Designing a minibinder against a GIY-YIG nuclease family protein

The target was a GIY-YIG nuclease family protein from Eubacteriales, possibly a single domain of it. Its site was mostly helical, spanning the N-terminal region, a central helix and a patch nearer the C-terminus. The starting binder had 93 residues in three helices. Every structure and binding effect below was computed, not measured.

Target sequence: MTIDKERKKEIINEYKQRKTTGGVYKITNTVNGKYILKAEVDLQSFQNRFNFSMRMNSCLHPKMQKDFNEFGAEAFVLEFLEEVEKKENESMMGFRDRLKKLEEAWMEKYDREKAY

Starting binder: NKKKEEEKELKEEAKNIIKHQLIMILIEVDEAEEEEDEEYEVKMEKVKKRASLEIMMLIFQILNLMEDAEDEQKKEFLELFNFAIQLLNYVLQ

Predicted starting complex, target first:
Amino acid sequence: MTIDKERKKEIINEYKQRKTTGGVYKITNTVNGKYILKAEVDLQSFQNRFNFSMRMNSCLHPKMQKDFNEFGAEAFVLEFLEEVEKKENESMMGFRDRLKKLEEAWMEKYDREKAY
Amino acid sequence: NKKKEEEKELKEEAKNIIKHQLIMILIEVDEAEEEEDEEYEVKMEKVKKRASLEIMMLIFQILNLMEDAEDEQKKEFLELFNFAIQLLNYVLQ
């Protein structure tokens, strides 16, 4: 794929019409209860990445790598804690800022010592 | 064989995931460039910094996938790599 003005315009037009659902996810190590909790702008895309990583026996997050090697992919479970829609007039940066605040609010509900 | 076909399908899925991620970065950078508000310079610098880091990570992933890909897929990964490099150059300007 080559970037030129016409190709760029076509790509952006197509993607701007997409409905984007972001949110907060949590990956939990079921062996020891440790977790990663993060916001993501596109939960479906992240689900696809997670599923792919598990099938390839490949770790998504460096902080999990040691436990991933020890306990295997099967120990890790993905759940979506909250789903939010990007607003029609909201920039991607504004959406990321809103998601960051949501991430911080969710993080307060969990034991920080179990966070990767 | 069947194992070889499965690996080809997994690499194709990875390519599509990476392509989507690069396109989302392009959209975010283009959107930020169209904003001309009071804090344009600060916002644009923040977007460019995050975008450049993400693109570099994706380039690394493309190279890893391309290393042992079959010739036809390797060509497709090379095209994706070139797109990522062009996007990185665009962002770093």

The binder's first helix supplied most of the contacts, running from the target's Phe52 past Tyr15 and Ile12 to Met92. Each candidate made swaps in the best design so far and was compared with it. Swapped residues always belong to the binder.

Introducing Leu26 to Ile and Phe83 to His lowered the predicted affinity. Leu26, in the first helix, had rested against the target's Lys8, and Phe83, in the third, against its Ile3. The variant could not be placed reliably, so its contacts offered no explanation.

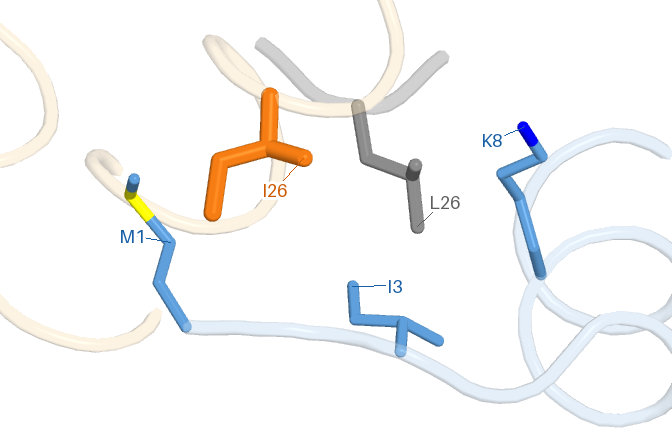
Leu26 to Ile near the target's Met1, Ile3 and Lys8, with the old side chain gray, the new one orange and target residues blue. These views use one predicted model apiece and draw its polar contacts as dashes; the discussion ignores those that don't recur across predictions.

According to the prediction, the variant with Glu35 to Asp and Glu70 to Asp bound about as well as the starting design. Both positions lay in loops. Glu35 had only grazed the target's Ser91, and neither aspartate made a lasting contact, so shortening these acids probably mattered little.

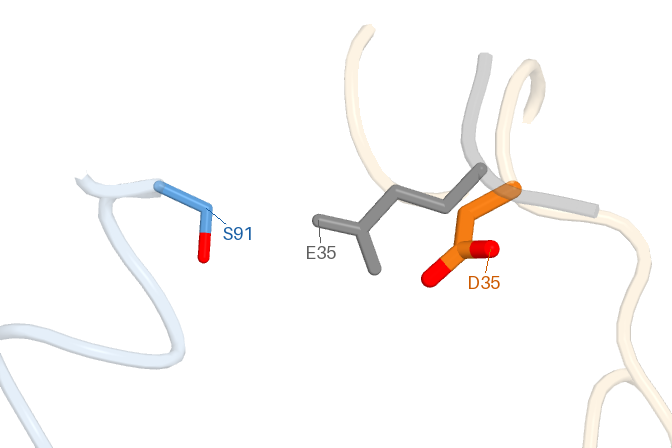
Glu35 to Asp, shown with the target's Ser91.

Glu7 to Lys with Ile27 to Val probably boosted affinity, per the model, and this became the best design so far. Position 7 lay outside the interface, while Val27 kept isoleucine's contacts with the target's Ile12 and Tyr15. The binder's Met24 gained the target's Asp42, though Ile17 and Leu87 lost their respective contacts with the target's Asn48 and Ile3. The smaller valine may have let the helix sit better, but the swaps were not separated.

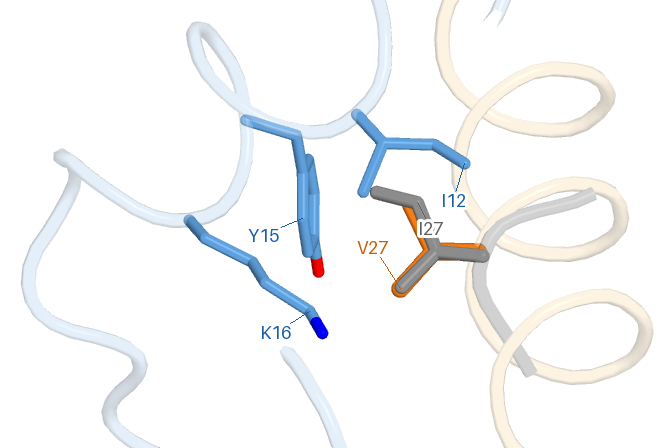
Ile27 to Val beside the target's Ile12, Tyr15 and Lys16.

Leu10 to Phe and Val27 to Ile came next, and gave a far looser predicted binder. Leu10 had nestled against the target's Phe52 and Met56. The variant's placement was uncertain, so crowding by the ring was only a guess, and undoing Val27 may also have cost something.

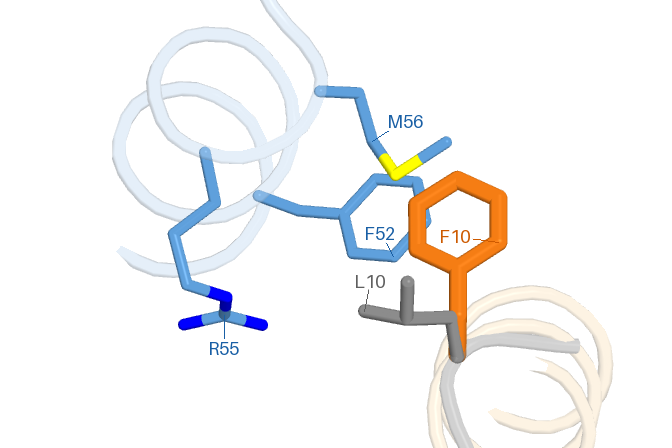
Leu10 to Phe, laid onto the earlier design's pose, with the target's Phe52, Arg55 and Met56.

The candidate carrying Arg50 to Asn and Phe83 to Tyr underperformed the best design so far in the prediction. Arg50, in the second helix, had lain against the target's Arg96 despite their like charges, and Asn50 lost that contact. Tyr83 left the target's Ile3 and only brushed its Ile11. Lost packing may have outweighed any relief from repulsion.

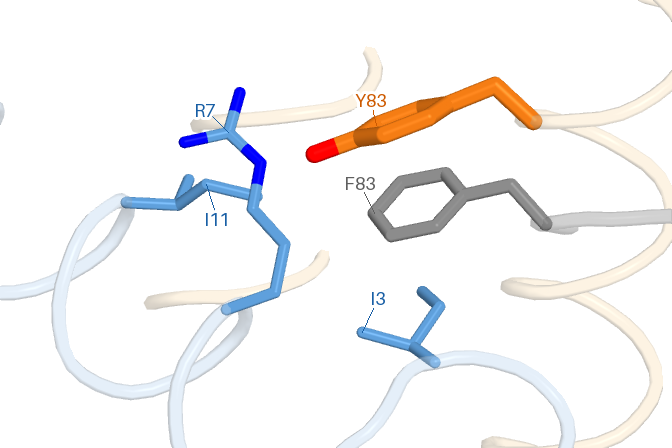
Phe83 to Tyr with the target's Ile3, Arg7 and Ile11.

In terms of predicted binding, Glu28 to Asp with Glu33 to Lys was neither a gain nor a loss. Asp28 kept the salt bridge to the target's Arg96 but gave up packing against it and Met92. The binder's Glu31 gained contact with that Met92 and a hydrogen bond to the backbone of the target's Met93, perhaps compensating. Position 33 stayed clear of the target, and neither swap was kept.

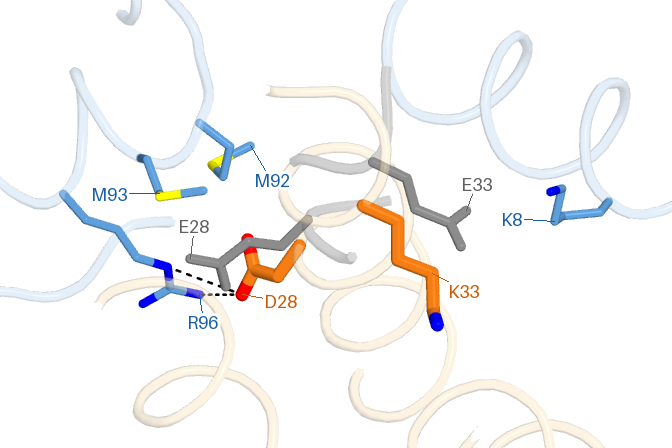
Glu28 to Asp and Glu33 to Lys with the target's Lys8, Met92, Met93 and Arg96.

Introducing Ile17 to Val and Phe83 to Ile sharply lowered the predicted affinity. Ile17 had touched the target's Arg49 and Phe52, whereas the shorter valine met Asn48 and Arg49 but missed Phe52. The binder's Leu10 lost that ring too, and Ile83 only skimmed the target's Met1 and Ile3. Uncovering Phe52 was a plausible cause, though both swaps weakened hydrophobic contacts.

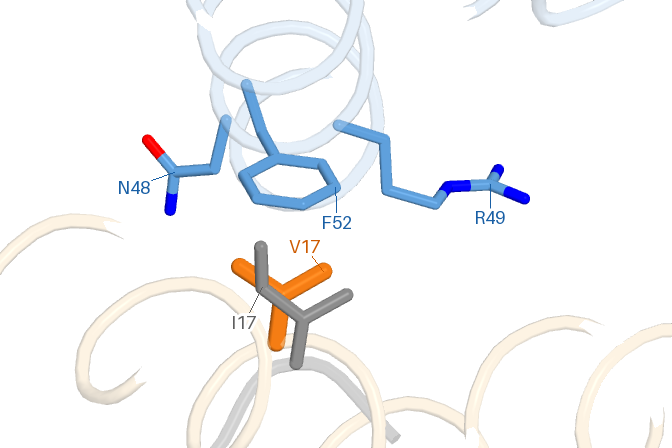
Ile17 to Val beside the target's Asn48, Arg49 and Phe52.

According to the prediction, the variant with Ile23 to Leu and Asp30 to Ile bound far worse. Ile23 had fitted against the target's Ile11 and Tyr15, and leucine held neither. Ile30 traded a salt bridge with the target's Lys8 for nonpolar contact with Lys8, Ile11 and Ile12. The binder shifted, and its His20 lost a hydrogen bond to the target's Asp42. The added hydrophobic surface apparently could not repay these losses.

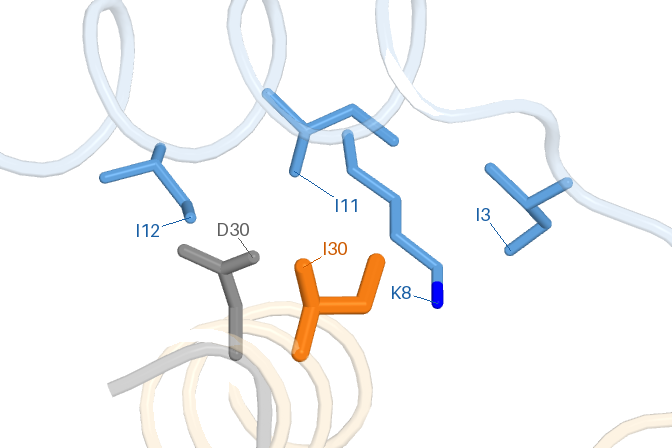
Asp30 to Ile among the target's Ile3, Lys8, Ile11 and Ile12.

Per the model, Ile17 to Leu with Glu31 to Phe probably cut affinity steeply. Leu17 kept the target's Arg49 and Phe52 and added Asn48. Phe31 lay against the target's Lys16 and Met92 but could not make glutamate's hydrogen bond to the Met92 backbone. That bond was the more visible loss, although leucine's different shape could have contributed.

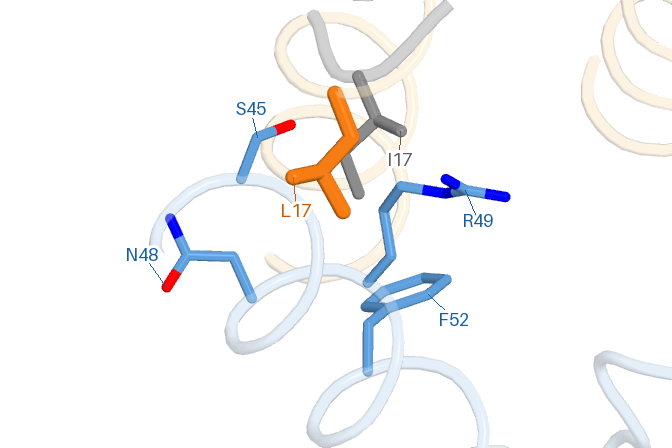
Ile17 to Leu with the target's Ser45, Asn48, Arg49 and Phe52.

Lys43 to Leu and Phe83 to Met yielded a binder predicted to be about as tight as the best design so far. Leu43, in the second helix, touched the target's Met93 as the lysine had, and Met83 retained the target's Ile3. Nonpolar carbon seemed enough to sustain both contacts. Neither swap was kept.

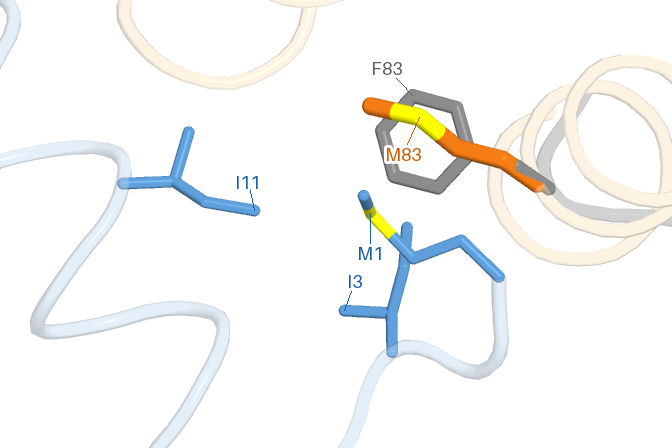
Phe83 to Met near the target's Met1, Ile3 and Ile11.

The candidate with Ala14 to Gly and Leu53 to Lys outperformed the best design so far in the prediction and replaced it. Losing a methyl group left position 14 only faintly touching the target's Phe52, while the binder's Leu10 gained the target's Arg55 and Ile17 regained its Asn48. Glycine usually destabilizes a helix, but here it may have let its neighbours approach. Position 53 made no contact before or after, though an indirect effect remained possible.

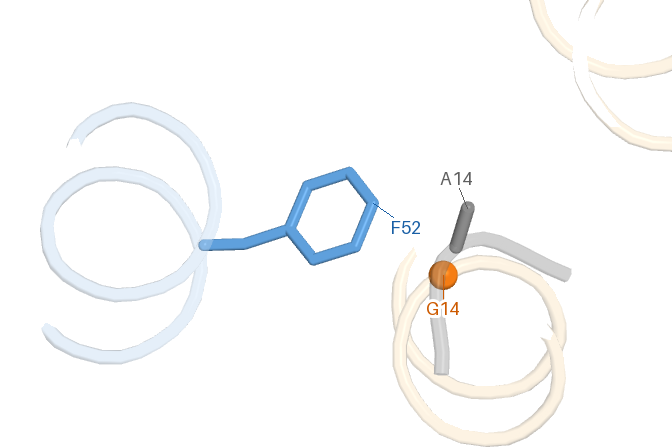
Ala14 to Gly opposite the target's Phe52.

For predicted binding, Glu28 to Asp with Met57 to Pro was an improvement, and both swaps were carried forward. Asp28 again kept only its salt bridge to the target's Arg96, and the binder's Glu31 again gained Met92 packing and the Met93 backbone bond. The binder's Gln21 also formed a hydrogen bond to the target's Ser45. Position 57 touched the target in neither form. Since Asp28 had earlier appeared in a neutral pair, the proline may have helped by reshaping the second helix.

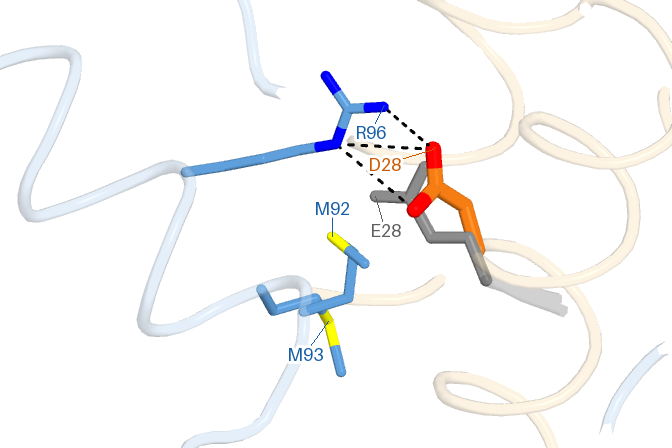
Glu28 to Asp beside the target's Met92, Met93 and Arg96.

Introducing Gln21 to Asn and Lys46 to Pro reduced the predicted affinity. The shorter asparagine hardly reached the target's Ser45 and Arg49, losing the hydrogen bond. Pro46 removed a salt bridge to the target's Asp97 and may have distorted the second helix, whose Val47 lost the target's Met93. New hydrogen bonds from the binder's His20 apparently did not compensate.

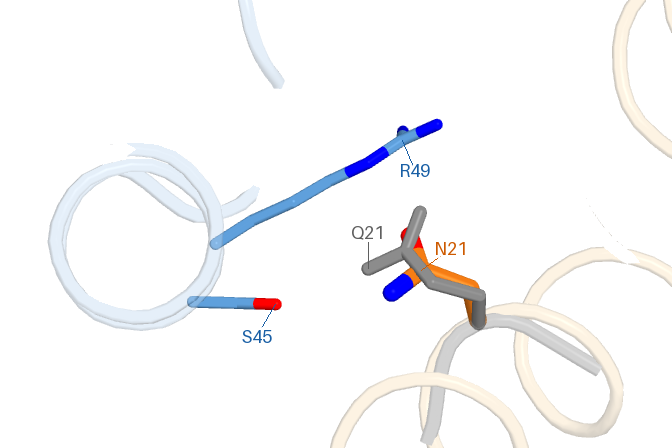
Gln21 to Asn with the target's Ser45 and Arg49.

According to the prediction, the variant with Asp28 to Glu and Glu79 to Lys bound much like the best design so far, which stayed. Glu28 kept the bridge to the target's Arg96 and recovered packing there and at Met92, while the binder's Glu31 lost packing against both target methionines and its Met93 backbone bond. Position 79 made no contact. Either acid therefore seemed workable at position 28.

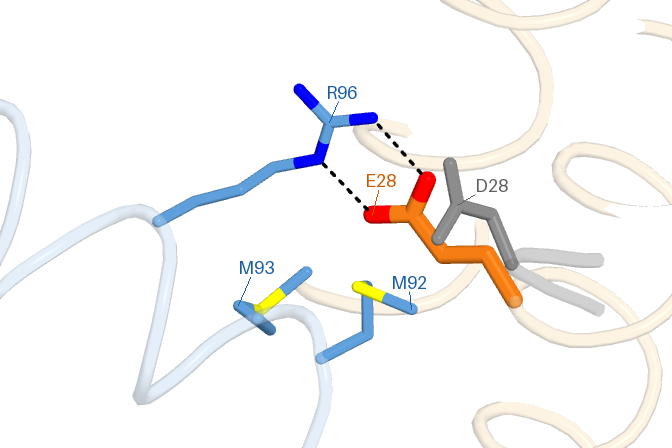
Asp28 to Glu with the target's Met92, Met93 and Arg96.

Per the model, Met66 to Ala with Glu79 to Lys probably left affinity about unchanged, and neither was kept. These positions, in the second and third helices, had no persistent target contact before or after, which may explain their tolerance.

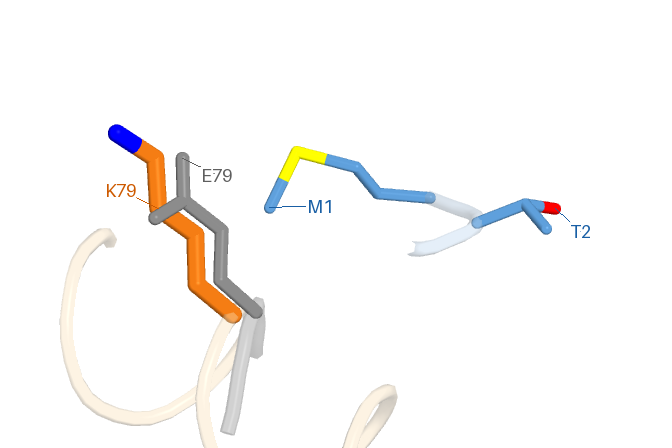
Glu79 to Lys, shown with the target's Met1 and Thr2.

Leu10 to Trp and Glu31 to His produced a far looser predicted binder. Trp10 covered the target's Phe52, Arg55 and Met56, but the binder's Glu13 lost Phe52, suggesting crowding. His31 touched the target's Lys16 and Met92, yet lost the hydrogen bonds to the Met92 and Met93 backbone. An acid suits exposed backbone amides, so either swap could have been responsible.

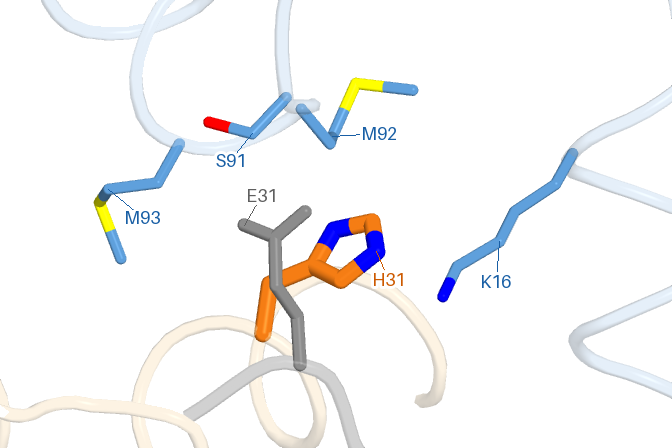
Glu31 to His near the target's Lys16, Ser91, Met92 and Met93.

The best design overall carried Glu7 to Lys, Ala14 to Gly, Ile27 to Val, Glu28 to Asp, Leu53 to Lys and Met57 to Pro. It was predicted to bind far better than the start, with a confidently modelled interface.

Final binder: NKKKEEKKELKEEGKNIIKHQLIMILVDVDEAEEEEDEEYEVKMEKVKKRASKEIMPLIFQILNLMEDAEDEQKKEFLELFNFAIQLLNYVLQ

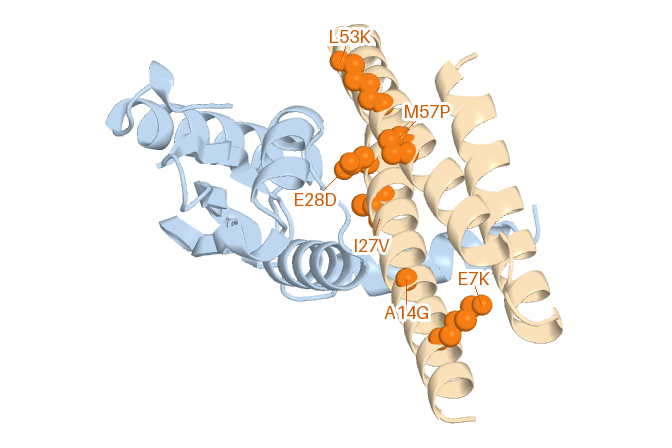
The whole final complex, with the target pale blue, the binder pale orange and side chains that differ from the start as orange spheres.

The predictions favored aliphatic side chains along the binder's first helix: Leu10 and Ile17 against the target's Phe52, with little bulk at 14, and Ile23 and Val27 against its Ile11, Ile12 and Tyr15. Polar contacts completed the interface. The binder's Glu31 met the target's Met92 and Met93 backbone, an acid at 28 its Arg96, Asp30 its Lys8 or Lys9, His20 its Asp42, Gln21 its Ser45, and Lys46 its Asp97. Because swaps came in pairs, these preferences remain inferences. The predictions argued against aromatic rings at binder positions 10 and 31, reshaping Ile17 or Ile23, shortening Gln21 or Arg50, and giving up the charges at 30 and 46.